Interviewer: Our target is the bacterial type II toxin-antitoxin system VapC family toxin, with this sequence: MRPMVVDCSVTTGWVLISQSDDYTDAVRDRMATTRAFVPGIWLYEAANVLLQAEKRKIITREDSTEFFQIVKNLPLEIVQKNDGEWSELLLWLAKTHQMTVYDTAYLHLAMDRGYPLATRDKKMASAARLAGVPIFQP
The starting binder is a nanobody, numbered here straight along its chain: QVQLVESGGGLVQAGDSLRLSCAASGRGIRIYSMGWFRQAPGKERERVASIDLFRSITDYADSVKGRFTISRDNAKRTLYLQMNTLKPEDTAVYYCAAGLGFSRLYWGQGTQVTVSS

Folding the sequences together gives this model.
Amino acid sequence: MRPMVVDCSVTTGWVLISQSDDYTDAVRDRMATTRAFVPGIWLYEAANVLLQAEKRKIITREDSTEFFQIVKNLPLEIVQKNDGEWSELLLWLAKTHQMTVYDTAYLHLAMDRGYPLATRDKKMASAARLAGVPIFQP
Amino acid sequence: QVQLVESGGGLVQAGDSLRLSCAASGRGIRIYSMGWFRQAPGKERERVASIDLFRSITDYADSVKGRFTISRDNAKRTLYLQMNTLKPEDTAVYYCAAGLGFSRLYWGQGTQVTVSS
Repeated sequence: MRPMVVDCSVTTGWVLISQSDDYTDAVRDRMATTRAFVPGIWLYEAANVLLQAEKRKIITREDSTEFFQIVKNLPLEIVQKNDGEWSELLLWLAKTHQMTVYDTAYLHLAMDRGYPLATRDKKMASAARLAGVPIFQP
Repeated sequence: QVQLVESGGGLVQAGDSLRLSCAASGRGIRIYSMGWFRQAPGKERERVASIDLFRSITDYADSVKGRFTISRDNAKRTLYLQMNTLKPEDTAVYYCAAGLGFSRLYWGQGTQVTVSS
């Protein structure tokens, strides 16, 4: 099975009902037979989403801890930046597609690895198509 | 928080069958780990049967293998325990439990199952 880059909002759909749908379930199920990749910013984004959910009393700290334990046992790899020369590409992508630099990190990783991108975000999906990055369709 | 409502307990004779049901409703959190536990008088709570949806694992205590079947109706968010060939030693309060994983479980109030000889 072809590896994929996974948007943070898809991974948080595995714990939060409000961010969950058939798409996030399909991505989760595909990980039984494939590897997933996320950029380094993923950890901070996921943790922040869970922290906000804790503050709103939607989940407990124990639930957040359990989520990270579950993900630790999935074939999900965090890719750290390996060189410093891609910052201009990230800025250009973010400006061109009206995305945050954080969101463009996912697109850039997919472009760099030649992997499909799993996302529901319309801006990210549009940018991926223009860059020749396939969007995961279940 | 997750809310769990159990039903189906009662008094039966040895050899009979019962079906326990647990309706799970959750606000906020997905549920992938579900199970039935029981506690007989004077004993500690023990796992009877469990489902881990993330790992696609179903597990049973040795004492109930071949007699009990755990199942789930995803559309109704209901967990079942089919208990066949009941024995007096199956007498216990049966608890439904569910959560994101097994390290943090939410619990029902329990339903009494009594098996007379």
Structures and binding effects alike are computed, not measured: each verdict rests on how a structure prediction model scores the interface. First mutant: F to L at position 54, L to V at 100, S to T at 103 and Y to H at 106. What do the old residues touch?

Designer: F54, in CDR2, packs against the target's R28 and I70. The others are in CDR3: L100 lies against V15, E66, F67 and I70, S103 only just reaches E66, and Y106 hydrogen-bonds to D63. The mutant is predicted to bind worse, so the starting design remains the parent. L54 keeps its contacts and T103 gains a hydrogen bond to E66, but V100 loses F67 and I70, and H106 loses its bond to D63. The smaller V probably gives up useful nonpolar contact, though four substitutions together can't prove it.

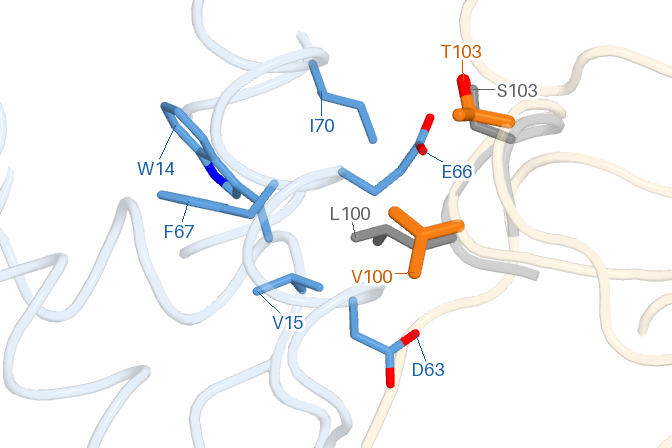
Close-up of L100V and S103T, with old side chains gray, new ones orange and target residues including V15, E66, F67 and I70 blue. Here and below, any dashes link polar atoms that lie close in one sampled model; some don't hold up in repeat predictions, and the text doesn't count them.

Interviewer: Next, I to L at position 29, R to K at 30 and R to S at 104.

Designer: In CDR1, I29 touches the target's I59 and D63. Its neighbor R30 packs on W14, V15, I17 and S20, hydrogen-bonds to V15 and S20, and forms a salt bridge with D25. In CDR3, R104 rests on E62. The modelled interface improves, and this mutant becomes the parent. L29 and K30 keep all those contacts, while S104 touches E62 and E66 and hydrogen-bonds to E66 through its backbone. S103's backbone also bonds to E66 now. K probably works at position 30 because it keeps the positive charge facing D25; which substitution brings the gain is unresolved.

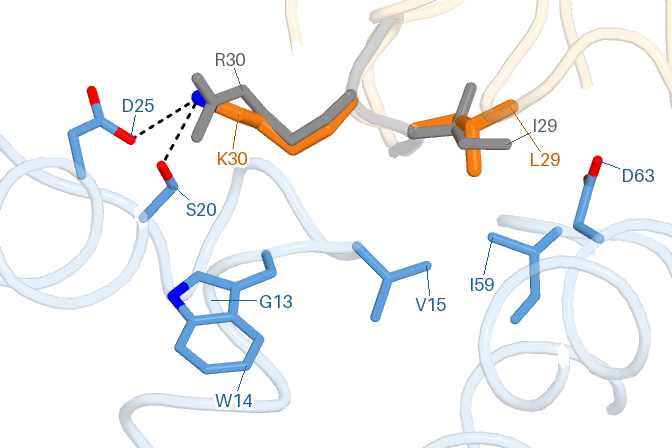
Close-up of R30K and I29L beside target residues including V15, S20, D25, I59 and D63.

Interviewer: On that parent, L to F at 29, L to W at 100, G to H at 101 and S to Y at 104?

Designer: L29 sits on I59 and D63, L100 on V15, E66, F67 and I70, and S104 on E62 and E66. G101 has only marginal contact with E66. The interface deteriorates severely in the model, and the parent stays. The prediction no longer places the binder with confidence, so there are no new contacts to trust. All four substitutions add a ring, and the likeliest problem is too much bulk, but none can be singled out.

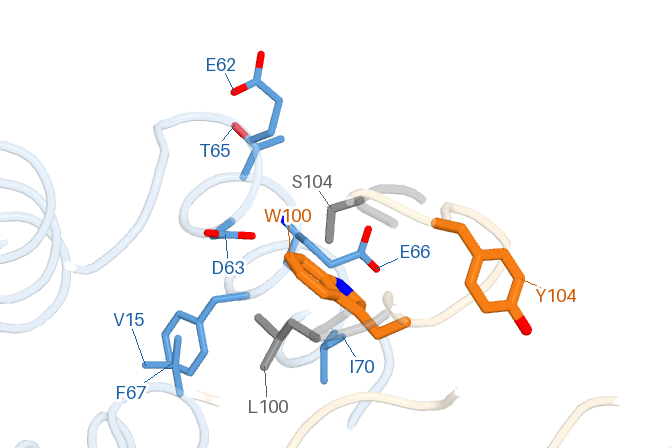
Close-up of L100W and S104Y laid onto the earlier design's pose, near target residues including V15, E62, E66 and F67.

Interviewer: What about a single substitution, L to D at position 29?

Designer: The old side chain still lies against the target's I59 and D63. This change is computed to be highly unfavorable, and the parent is kept. Again the model has no dependable placement for the binder. Here the cause is isolated: D puts a negative charge near D63, which is also negative, and gives up nonpolar contact with I59.

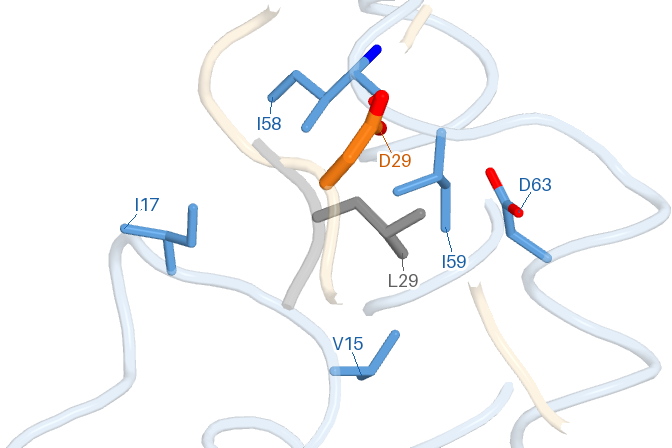
Close-up of L29D laid onto the earlier design's pose, near target residues including I58, I59 and D63.

Interviewer: Then L to V at 29, F to H at 54, L to D at 100 and S to N at 104?

Designer: L29 and S104 have the contacts already described, and so does L100, with V15, E66, F67 and I70. F54 now reaches L74 as well as R28 and I70. Affinity is expected to fall sharply, so the parent survives. No reliable interface comes out of the model. D100 is the natural suspect, a charged group in a largely nonpolar spot and close to the acidic E66, but it doesn't act alone here.

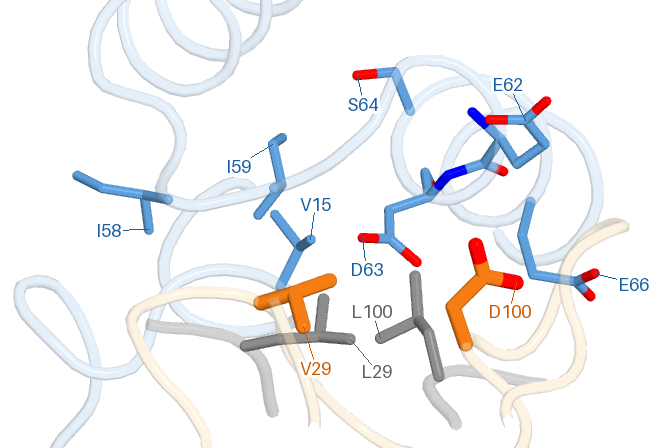
Close-up of L100D and L29V laid onto the earlier design's pose, near target residues including V15, I59, D63 and E66.

Interviewer: And F to W at position 54, by itself?

Designer: F54 packs on the target's R28, I70 and L74. The substitution is computed to be favorable, and W54 joins the parent. It touches the same three residues, so the contact list doesn't fully explain the gain. W's larger aromatic surface may simply cover them better.

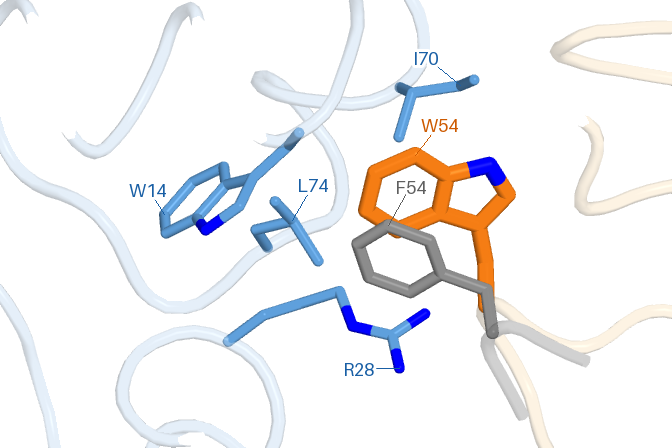
Close-up of F54W beside target residues W14, R28, I70 and L74.

Interviewer: Now R to V at 27, K to D at 30, Y to W at 32 and Y to H at 106.

Designer: R27 is at the fringe, near I17. K30 holds its salt bridge with D25 and its bonds to V15 and S20. Y32, also in CDR1, packs on W14 and R28, and its side chain hydrogen-bonds to W14's backbone. Y106 bonds to D63. The mutant is predicted to bind far worse, and the parent is unchanged. The modelled pose is lost. D30 would set a negative charge against D25 where there was an attraction, which is probably a large part of the trouble.

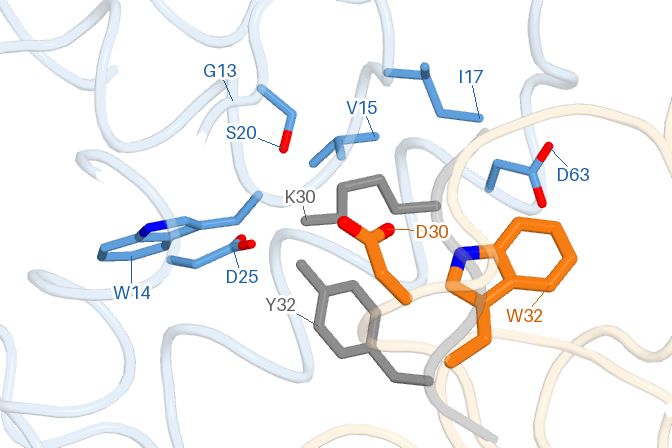
Close-up of K30D and Y32W laid onto the earlier design's pose, near target residues including W14, S20 and D25.

Interviewer: L to D at 29, W to F at 54 and S to D at 103?

Designer: L29 covers I59 and D63, W54 covers R28, I70 and L74, and S103 hydrogen-bonds to E66 through its backbone. The modelled interface deteriorates badly; the parent holds. No trustworthy contacts remain. D29 was ruinous alone, so it probably suffices here, while F54 belonged to an earlier parent and is an unlikely culprit.

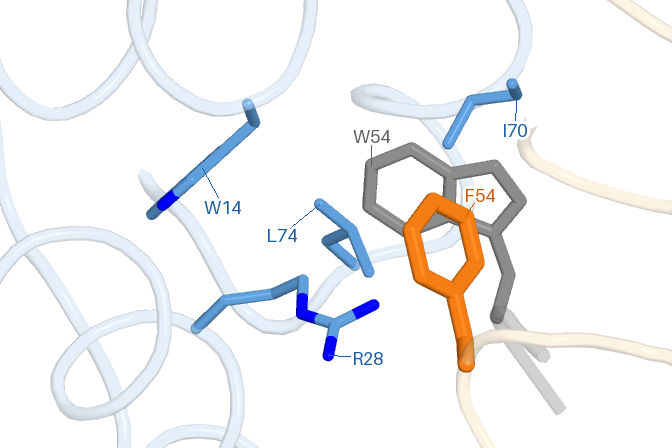
Close-up of W54F laid onto the earlier design's pose, near target residues W14, R28, I70 and L74.

Interviewer: G to F at 28, K to L at 30, W to M at 54 and G to T at 101?

Designer: G28, in CDR1, pairs backbone to backbone with the target's I17. K30 has its D25 salt bridge, W54 its R28, I70 and L74 contacts, and G101 sits at the edge of E66 and I70. Binding is expected to be much weaker, so the parent stands. The model can't settle on an interface. L30 has no charge to offer D25, a plausible reason, though the other three changes cloud it.

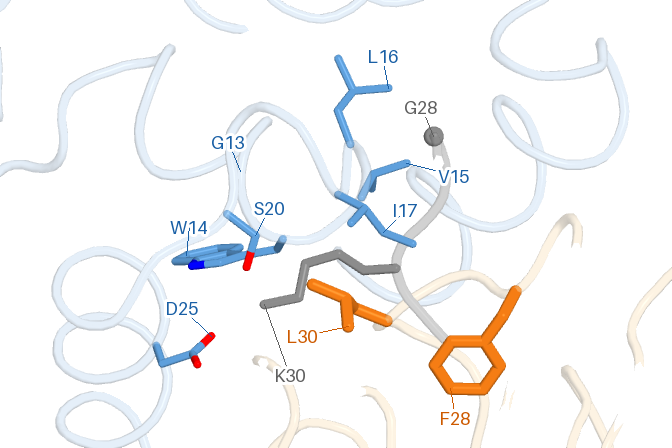
Close-up of K30L and G28F near target residues including W14, V15, I17 and D25.

Interviewer: L to D at 53, G to I at 101 and S to G at 104?

Designer: L53, in CDR2, is barely within reach of R28, and G101 is similarly marginal to E66 and I70. S104 packs on E62 and E66 and has a backbone bond to E66. The combination is computed to be strongly unfavorable, and the parent remains. No confident arrangement is left to inspect. The earlier contacts don't explain so large a loss, particularly as D53 would carry a charge opposite to R28's.

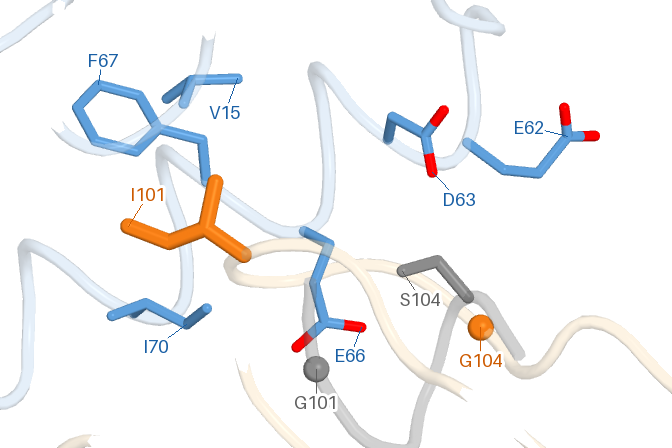
Close-up of G101I and S104G laid onto the earlier design's pose, near target residues including E62, E66 and I70.

Interviewer: G to T at 28, L to T at 29, L to V at 100 and G to Y at 101?

Designer: G28 pairs with I17, L29 touches I59 and D63, L100 spans V15, E66, F67 and I70, and G101 lies near E66 and I70. The mutant is predicted to bind far worse, leaving the parent in place. Its interface can't be modelled with confidence. T29 and V100 both offer less nonpolar surface, which may contribute, but the four effects are entangled.

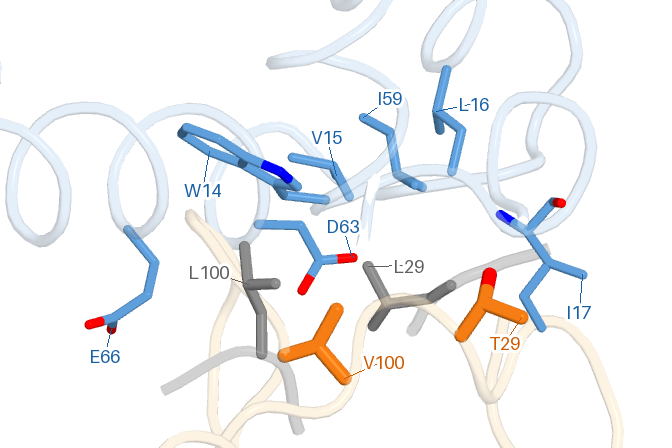
Close-up of L29T and L100V laid onto the earlier design's pose, near target residues including V15, I59, D63 and E66.

Interviewer: L to Q at 29, K to L at 30, W to F at 54 and S to Y at 104?

Designer: L29 meets I59 and D63, K30 pairs with D25, W54 packs on R28, I70 and L74, and S104 contacts E62 and E66. Affinity is expected to drop steeply, and the parent is retained. Once more, the predicted pose is unreliable. Q29 is polar where I59 favors a nonpolar group, and L30 lacks the charge that D25 attracts; either could matter.

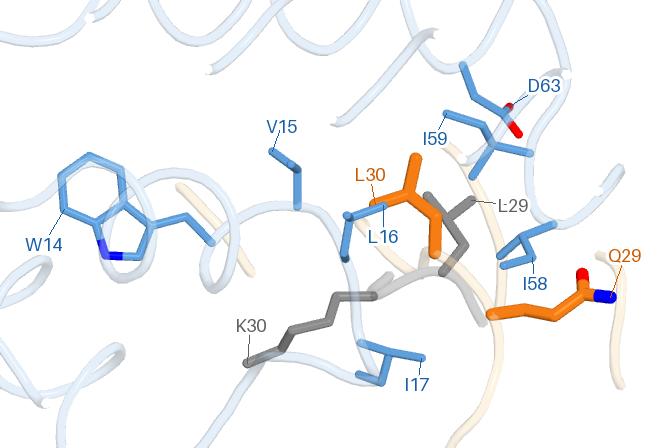
Close-up of K30L and L29Q near target residues including W14, V15, I59 and D63.

Interviewer: Y to H at position 32, alone?

Designer: Y32 packs on W14 and R28, with its side chain bonded to W14's backbone. The predicted binding is about the same, so the parent keeps Y32. H32 preserves those contacts and adds a hydrogen bond to R28. Elsewhere, W54 gains W14, while Q1 loses a backbone bond to I58 and K30 loses I17. Gains and losses plausibly offset each other.

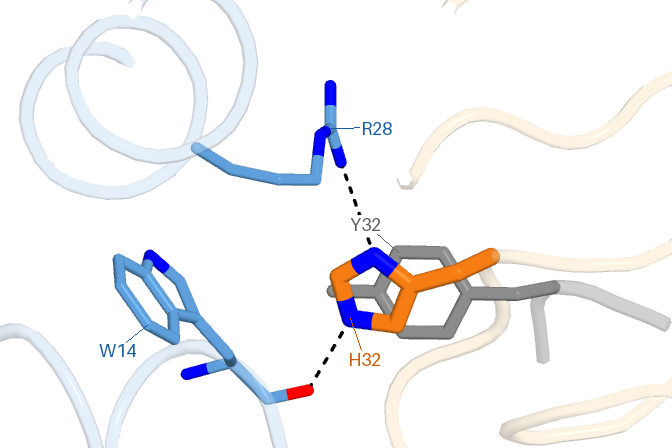
Close-up of Y32H beside target residues W14 and R28.

Interviewer: G to P at 28, W to F at 54 and L to F at 100?

Designer: G28 has its backbone pairing with I17, W54 covers R28, I70 and L74, and L100 packs on V15, E66, F67 and I70. The modelled interface collapses, and the parent is untouched. No firm contacts survive. Rigid P may disturb the pairing at I17, and F100 may be too large, but the mutant doesn't separate them.

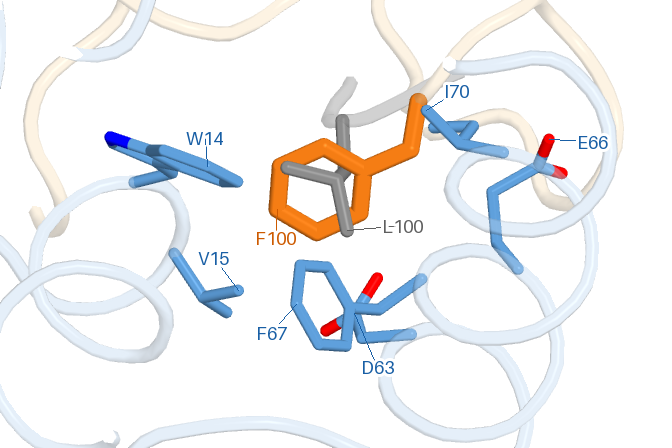
Close-up of L100F laid onto the earlier design's pose, near target residues including V15, E66, F67 and I70.

Interviewer: G to F at 28, L to I at 29, Y to H at 32 and S to R at 104?

Designer: G28 pairs with I17, L29 touches I59 and D63, Y32 engages W14 and R28, and S104 contacts E62 and E66. This mutant is predicted to bind better and becomes the parent. F28 keeps the backbone pairing and adds I58. I29 keeps D63 but loses I59, and H32 again bonds to R28. R104 packs on E62 and E66 and forms salt bridges with D63 and E66. That added charge pairing is the likeliest source of the gain, though it comes as part of a set.

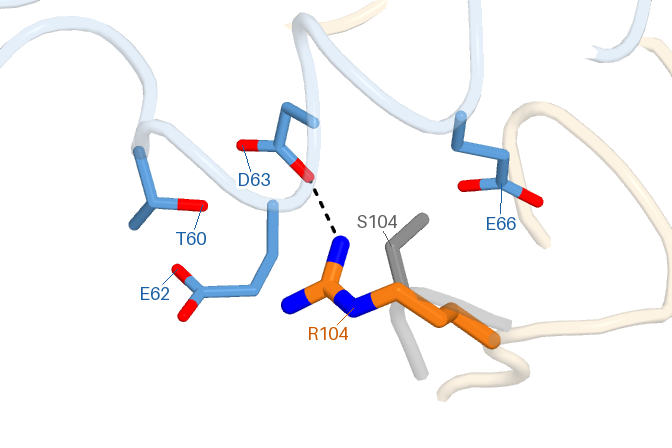
Close-up of S104R beside target residues T60, E62, D63 and E66.

Interviewer: Which design stands as the overall best?

Designer: That one, predicted to bind far better than the start. It differs at four positions, F28, K30, H32 and W54, because 29 and 104 have returned to their original I and R. Its sequence: QVQLVESGGGLVQAGDSLRLSCAASGRFIKIHSMGWFRQAPGKERERVASIDLWRSITDYADSVKGRFTISRDNAKRTLYLQMNTLKPEDTAVYYCAAGLGFSRLYWGQGTQVTVSS

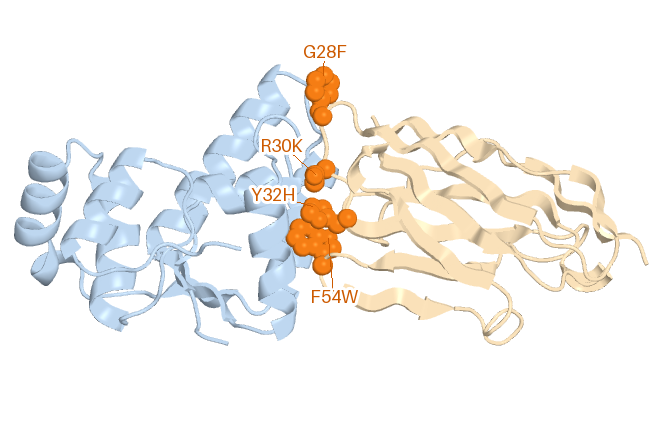
The whole final complex, with the target pale blue, the binder pale orange and the side chains that differ from the start shown as orange spheres.

Interviewer: So what does this target want from a binder?

Designer: The predictions favor a positive residue at 30, facing D25: R and K both serve, while D and L appear only in failed combinations. Position 29 wants I or L. D fails there even alone, and F, V, T and Q fail in company. Position 54 favors a broad aromatic, with W ahead of F over R28, I70 and L74.

L100 is best left alone, since every mutant replacing it does worse, though never as a single change. At 32, Y and H look interchangeable. At 28, F appears in both a failure and the best design, so its partners matter; the constant in the successful designs is the backbone pairing with I17. R104 suits the acidic patch of E62, D63 and E66, yet S104 also works, and R104 touched only E62 in the start, so its value depends on the surroundings.

Above all, avoid adding negative charge near D25, D63 or E66. Be wary, too, of replacing G101: H, T, I and Y all occur in failed mutants, although none is tested alone.